# Tuning an antibody against a DUF4242 domain-containing protein

The starting design is an antibody Fv for which prediction finds no settled way of sitting on its target, a DUF4242 domain-containing protein from the Terrabacteria group. Every structure and binding outcome here is computed, and none was measured.

Target sequence: MARYLVIHTPIELEDTSVQVPARMAELARFAGAEDANPRWLKTWSPDLSDDRIFSLWDAERGAEIERVLLRFDFSTHMRMEALRVWEWGPEEVLASDTNVSVTSTE

Starting design: VH: QVQLVESGGGLVKPGGSLRLSCAASGFISSAGRMTWIRQAPGQGLEWVSYIWLLLGISYYADSVKGRFTISRDNAKNSLFLQMNSLRVEDTAVYYCARIKEGKGLDVWGQGTTVTVSS VL: DIQMTQSPSSLSASVGDRVTITCRASQSVDDKLNWYQQKPGKAPKLLIYAASSLESGVPSRFSGSGSGTDFTLTISSLQPEDFATYYCQQLLSPNTMTFGQGTRLEIK

In silico complex, binder last:
Amino acid sequence: MARYLVIHTPIELEDTSVQVPARMAELARFAGAEDANPRWLKTWSPDLSDDRIFSLWDAERGAEIERVLLRFDFSTHMRMEALRVWEWGPEEVLASDTNVSVTSTE
Amino acid sequence: QVQLVESGGGLVKPGGSLRLSCAASGFISSAGRMTWIRQAPGQGLEWVSYIWLLLGISYYADSVKGRFTISRDNAKNSLFLQMNSLRVEDTAVYYCARIKEGKGLDVWGQGTTVTVSS
Amino acid sequence: DIQMTQSPSSLSASVGDRVTITCRASQSVDDKLNWYQQKPGKAPKLLIYAASSLESGVPSRFSGSGSGTDFTLTISSLQPEDFATYYCQQLLSPNTMTFGQGTRLEIK
């Protein structure tokens, strides 16, 4: 299980396209459960002037995240870039004179 | 250029219902956000509701929660505001507007008037 | 919610005057502050976004400044077409939007 930061950018579409809204409630129930794999943990939205969103996932591979987003009609609205990440912060910096970064995915 | 035109305003008694429409002409990003803003006679601007078109996520001002519903047509050229349990204080000109990435409310309609009166 | 308070509520001025309108937020909104102009019987029009950026087609006599909680709209030399009501609006909170109560600018 790995931690992913996913950048979602709106897909530019022609006005002749018919779009089905993303099934956000179903996505949240499916991927938000504590035992979900892949598991959607959190999403950040910038202010109202920015249509990008940033989500945090636990998954075995980025492709699993993409498959879930496609299943719930999210991928037709937003393209994704999944970055495998390791979390670190002040606690890790201050804990020793080593440069170890640690991600806890429990 | 994008143009927005509201319709569906009128006179209605307290407790009644009314459905406002906002027709868009020109190109609106299907990823965008749309909002309703109202202005009571002689008063300032008050935000009512907005919807993120692609994700179907919507938000409401506390003054209208549970009474108003923002929605869109599946054809994506129209935005609606269903107003139920109308009160005299809902009397206003209602504007629809686009929220432009990096800016804000850059395109507004001309407004449609709702009057709630006995 | 973030409350936006404008000052003054109304203002009389002559063509050619320098006019200053202020907007105060109840908590920091960074630079996510817009200014709108509204003439009687018309829809509002975006003037300034991101506190100080001028919208396309807006005359350069309009300027905005500030960040955090205190913001100012300035008209350097008032023109006849500038008599209108001006509103500030915060865009920091993605769940709500709030406007100031408005400042009516009238011809003296």

Binder residues are marked HC (heavy chain) or LC (light chain) and numbered sequentially along each chain. Each mutant is compared with the parent sequence, the best design up to that point.

## 1. HC E101H

HC E101H, in CDR-H3, is predicted to strengthen binding greatly. The complex now takes a defined pose, with the histidine lying against target D50 and D51 and hydrogen bonding to the D51 backbone. Glutamate was probably repelled by this acidic loop, whereas histidine brings a hydrogen-bond donor and no negative charge. This mutant becomes the parent sequence.

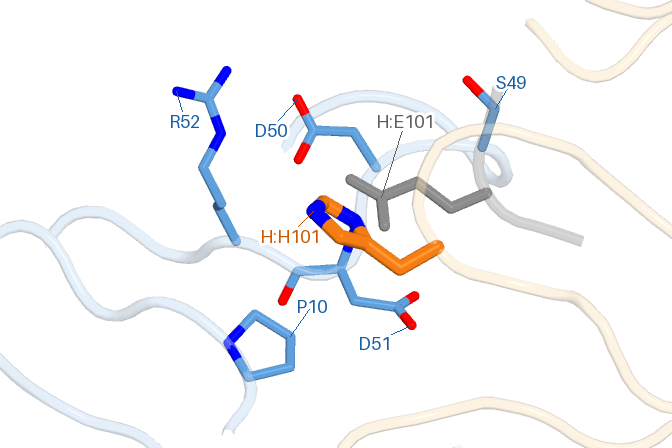
HC E101H near target D50 and D51, with the old side chain gray, the new one orange and target residues blue. The close-ups each come from a single predicted structure, whose polar contacts are dashed; the text counts only contacts that most of the models share.

## 2. HC Y50M + HC L55F

The CDR-H2 pair HC Y50M + HC L55F is predicted to improve binding. The methionine rests on target L48, as the tyrosine did. The leucine reached only target M24, while phenylalanine also meets I53 and F74. Fuller coverage of this hydrophobic patch may outweigh a lost salt bridge between HC K100 and target E12, though neither swap is tested alone. Both are kept.

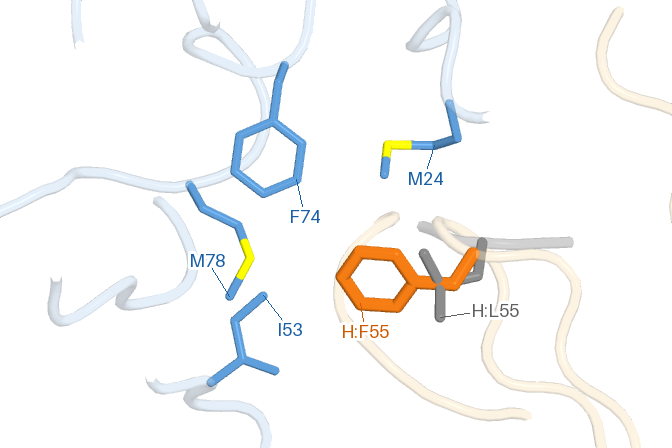
HC L55F beside target M24, I53, F74 and M78.

## 3. HC R33H + HC M50V

HC R33H + HC M50V is far inferior by the score. In CDR-H1, histidine still contacts target L48 but trades arginine's salt bridge with D51 for a hydrogen bond. The short valine hardly reaches target L48, and LC L91 loses its backbone hydrogen bond to that residue. HC I99 gains contact with it, yet the lost charge pairing and reach probably matter more. Neither swap is kept.

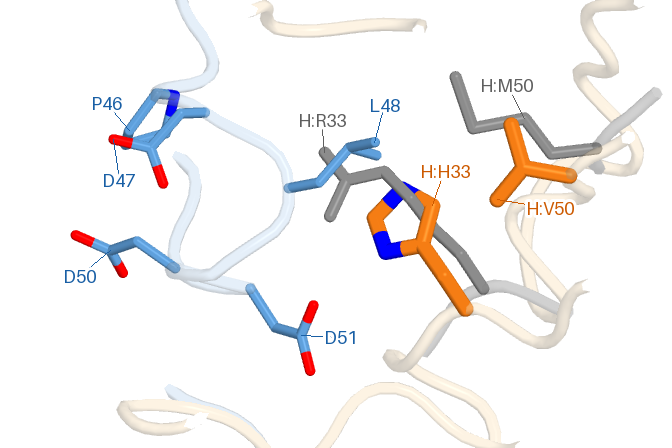
HC R33H + HC M50V near target L48 and D51.

## 4. HC H101Y

HC H101Y is predicted to weaken binding. Tyrosine lies against target D50 and D51 as histidine did, but lacks the hydrogen bond to the D51 backbone. This suggests that a well-placed donor adds something a ring alone cannot. Histidine stays.

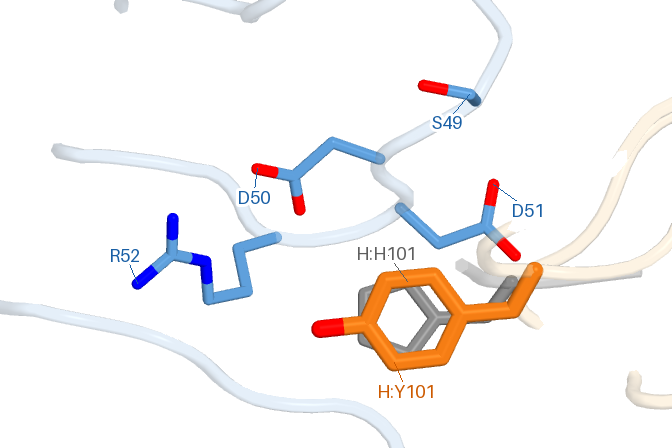
HC H101Y beside target D50 and D51.

## 5. HC G32S + LC P94N + LC T96Y

Together, HC G32S + LC P94N + LC T96Y are predicted to strengthen binding. In CDR-L3, the proline only grazed target P46 and L48. Asparagine, whose amide can donate hydrogen bonds, bonds to target S45 and the backbones of S45 and P46, and leans on D47.

HC position 32 still just brushes target D51, as LC position 96 does L48, and HC I99 comes against L48. The asparagine is the likeliest contributor, but it is not isolated. All three swaps enter the parent sequence.

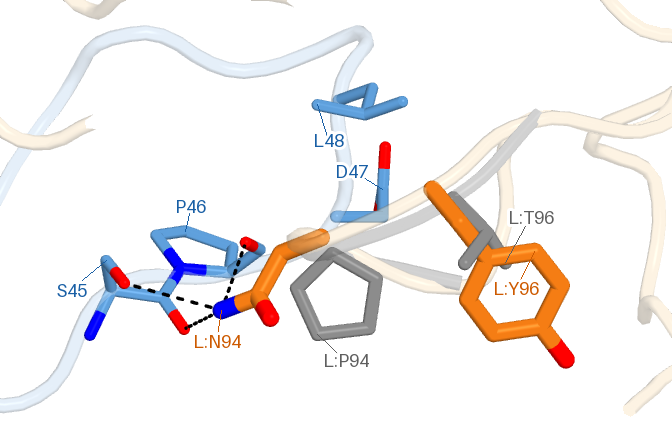
LC P94N and LC T96Y along target S45, P46, D47 and L48.

## 6. HC R33N + LC L91E

HC R33N + LC L91E is predicted to impair binding severely, and no reliable pose remains. Asparagine cannot reproduce arginine's salt bridge with target D51. Glutamate brings negative charge toward the acidic loop, replacing a leucine that lay against target L48 and S49. Either change could be responsible, and both are dropped.

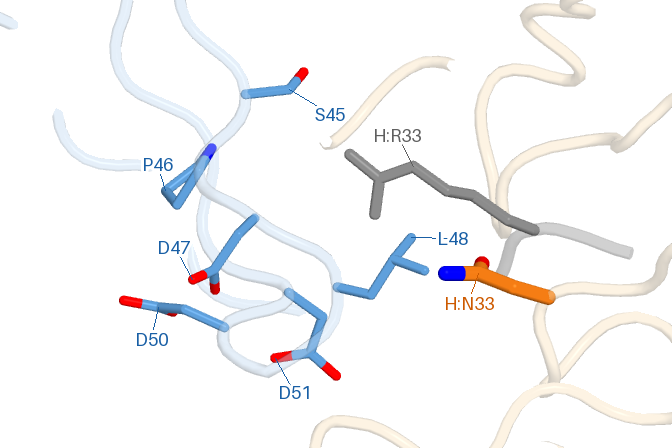
HC R33N near target L48, D50 and D51.

## 7. LC L92A

LC L92A is superior by the score. The leucine only skimmed target D47 and L48, and alanine skims D47 alone. Next door, LC S93 gains a backbone-to-backbone hydrogen bond with target L48, while LC N94 loses its bonds to the target backbone and HC I99 leaves L48. Trimming a little-used side chain may let CDR-L3 settle better, although these mixed changes do not fully explain the gain. The alanine is carried forward.

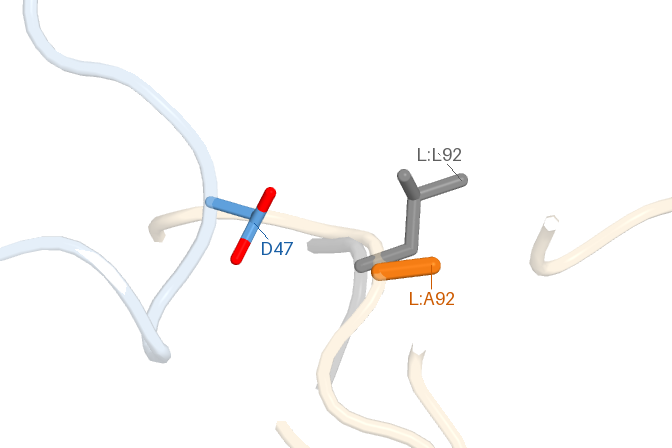
LC L92A beside target D47.

## 8. HC W52R + HC F55Y + LC N94P

Predicted binding weakens sharply with HC W52R + HC F55Y + LC N94P. Tryptophan's broad ring covered target S45, D51 and I53, whereas arginine makes only glancing contact with S45, P46 and L48. Tyrosine keeps phenylalanine's partners except target M78, and proline gives up the hydrogen bond to target S45. New contacts from HC R33 to target L48 and D51 apparently cannot compensate. The parent sequence stands.

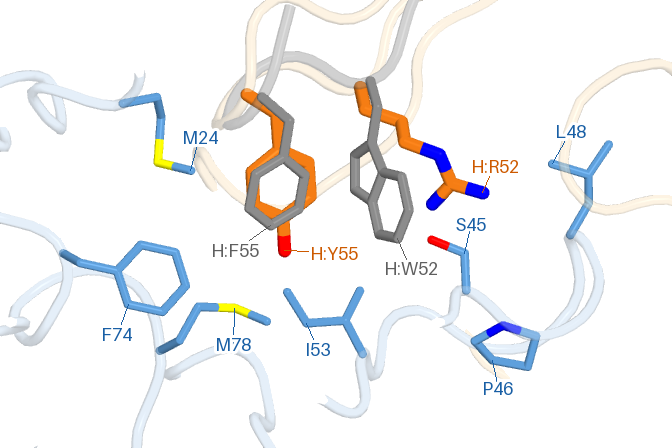
HC W52R and HC F55Y near target M24, S45, L48, I53 and F74.

## 9. HC R33G + HC L54N + LC Y96F

By the score, HC R33G + HC L54N + LC Y96F is far inferior, and its placement on the target becomes uncertain. Glycine removes the salt bridge to target D51, and a polar asparagine replaces the leucine that nestled against target F74, H77 and M78. These seem likelier causes than losing the hydroxyl of LC Y96, which hardly met target L48. None is kept.

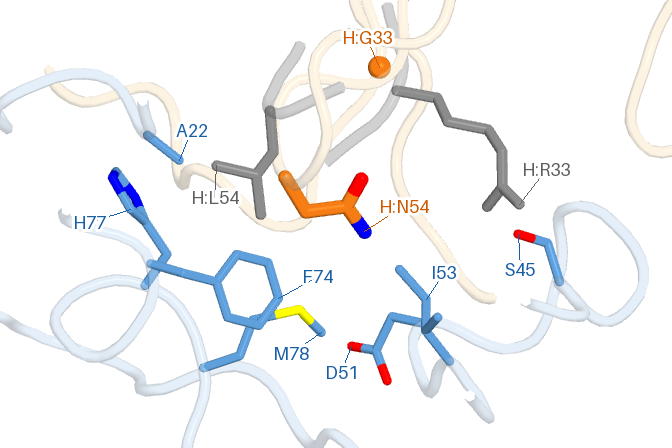
HC R33G and HC L54N near target D51, F74, H77 and M78.

## 10. HC R33Q + HC F55H + LC S93N

HC R33Q + HC F55H + LC S93N is predicted to weaken binding greatly, again leaving no dependable pose. Glutamine lacks the charge to pair with target D51, and histidine is a more polar ring for the patch around target M24. The serine bonded to target L48 through its backbone, so that swap is harder to interpret. The mutant is set aside.

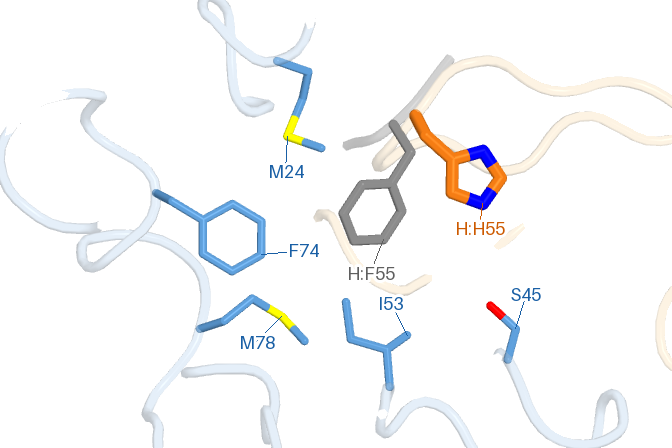
HC F55H near target M24, I53, F74 and M78.

## 11. LC L91F

LC L91F alone is predicted to impair binding badly. Phenylalanine keeps leucine's contact with target L48 and adds S49, and LC N94 regains its bonds to the target backbone. However, HC W52 loses contact with target D51. The larger ring may shift how the target loop sits between the chains, but the contacts do not account for so large a drop. Leucine is retained.

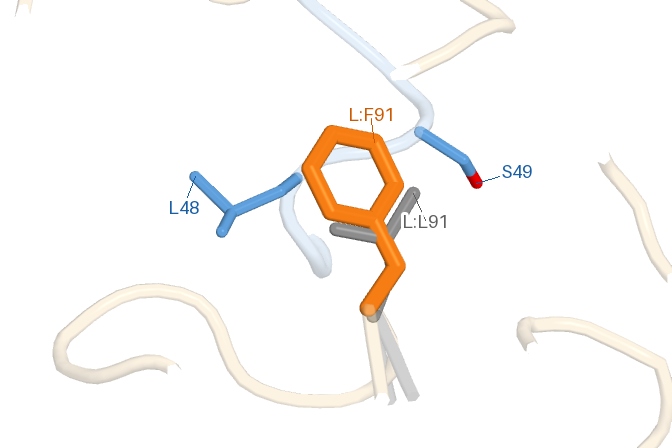
LC L91F against target L48 and S49.

## 12. HC F55Y

On its own, HC F55Y leaves predicted binding about unchanged. Tyrosine holds target M24, I53 and F74 but not M78, so the hydroxyl seems tolerated and that last contact dispensable. The decline in mutant 8 therefore more likely involved HC W52R, LC N94P or both. The parent sequence keeps phenylalanine.

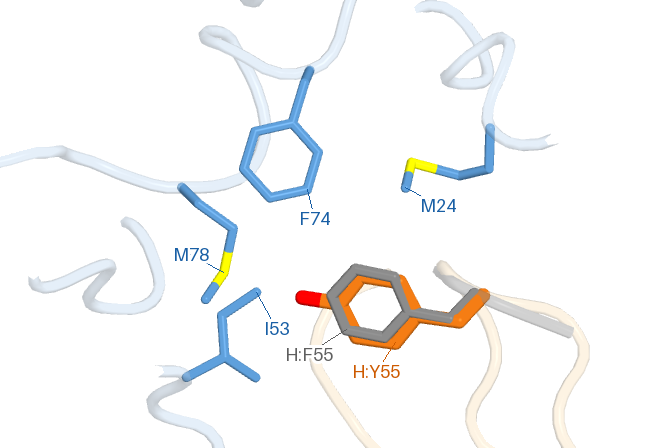
HC F55Y beside target M24, I53, F74 and M78.

## 13. HC L54I + HC F55L + LC L91A

HC L54I + HC F55L + LC L91A is predicted to weaken binding by a wide margin. Isoleucine preserves the contacts with target F74, H77 and M78, but leucine at HC position 55 retreats to M24 alone. Alanine exchanges side-chain packing on target L48 for a backbone hydrogen bond. Reduced hydrophobic coverage is a plausible cause, despite added contacts from HC F27, HC I99 and LC N94. All three swaps are discarded.

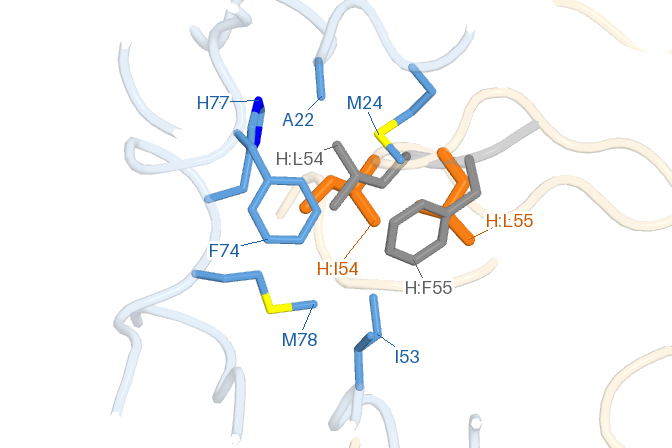
HC L54I and HC F55L near target M24, I53, F74, H77 and M78.

## 14. HC L54K

HC L54K is inferior by the score. Lysine hydrogen bonds to the backbones of target A22, D73, F74 and T76 and lies along F74, T76 and M78, but loses leucine's contact with H77, which HC F27 and HC S30 now engage. The extra bonds may not repay the cost of drawing a charge out of water beside hydrophobic residues. Leucine remains.

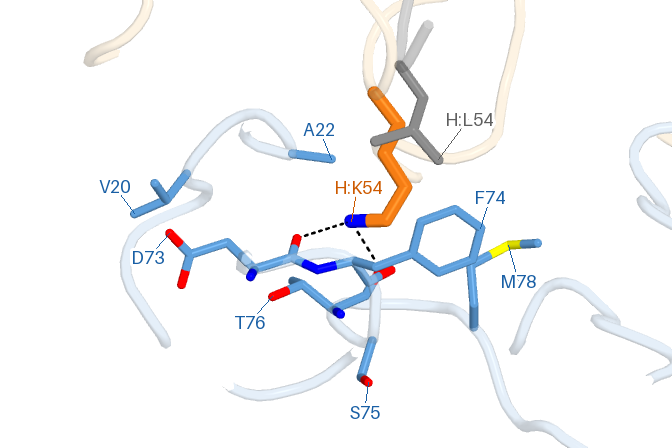
HC L54K among target A22, D73, F74, T76 and M78.

## 15. HC F55W

With HC F55W, binding is predicted to weaken. Tryptophan keeps target M24, I53 and F74 and reaches W40 in place of M78. Tyrosine also lost M78 without a clear penalty, so the bulk of the double ring is the more plausible problem. The swap is not adopted.

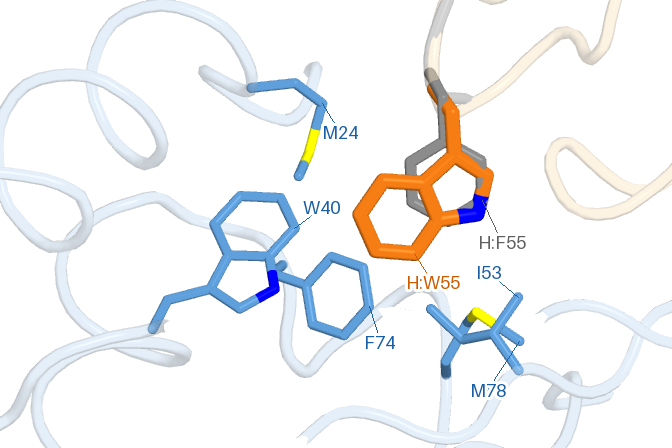
HC F55W near target M24, W40, I53, F74 and M78.

## 16. LC Y96W

LC Y96W is predicted to impair binding. Both rings make only marginal contact with target L48, so the contacts offer no explanation. Tyrosine stays.

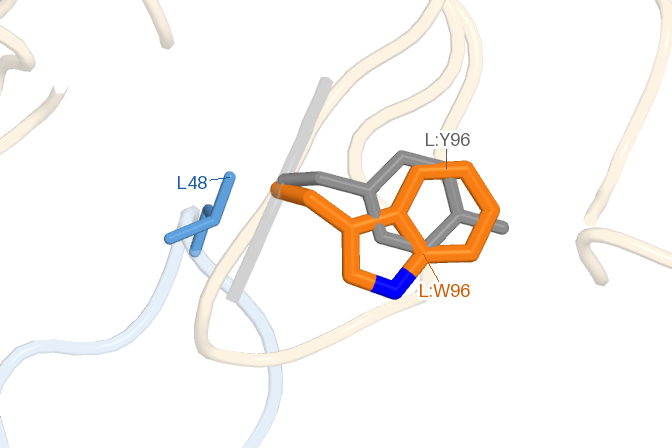
LC Y96W near target L48.

## What this target wants from a binder

The best design is mutant 7, which carries HC G32S + HC Y50M + HC L55F + HC E101H + LC L92A + LC P94N + LC T96Y. It has a confidently modelled interface and is predicted to bind far better than the starting design.

Final design: VH: QVQLVESGGGLVKPGGSLRLSCAASGFISSASRMTWIRQAPGQGLEWVSMIWLLFGISYYADSVKGRFTISRDNAKNSLFLQMNSLRVEDTAVYYCARIKHGKGLDVWGQGTTVTVSS VL: DIQMTQSPSSLSASVGDRVTITCRASQSVDDKLNWYQQKPGKAPKLLIYAASSLESGVPSRFSGSGSGTDFTLTISSLQPEDFATYYCQQLASNNYMTFGQGTRLEIK

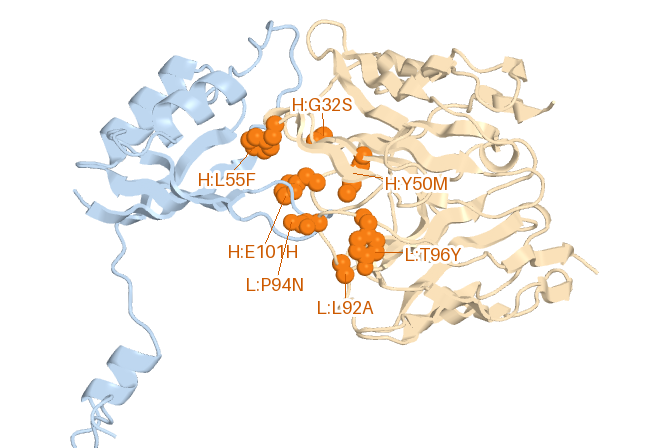
The whole final complex, with the target pale blue, the binder pale orange and side chains that differ from the start as orange spheres.

Along the target's acidic loop, the predictions favor positive charge and well-placed hydrogen-bond donors. HC H101 bonds to the backbone of target D51, HC R33 forms a salt bridge with D51, and LC K32 forms another with D47. Every mutant lacking HC R33 fares far worse, though each carries other swaps too. LC N94 bonds to target S45, while LC S93 and HC G102 pair backbone to backbone with target L48 and S49, respectively.

Around target L48, the favored design places the aliphatic side chains of HC M50, LC L91 and LC M97, with a small alanine nearby at LC position 92. HC W52 spans from the loop to target I53. On the hydrophobic patch, the predictions favor leucine at HC position 54 against target F74, H77 and M78, and phenylalanine or tyrosine at HC position 55 against M24, I53 and F74.

They disfavor negative charge facing the acidic loop, lysine at HC position 54, and oversized rings, namely tryptophan at HC position 55 or LC position 96 and phenylalanine at LC position 91. Extra contacts alone do not ensure stronger predicted binding.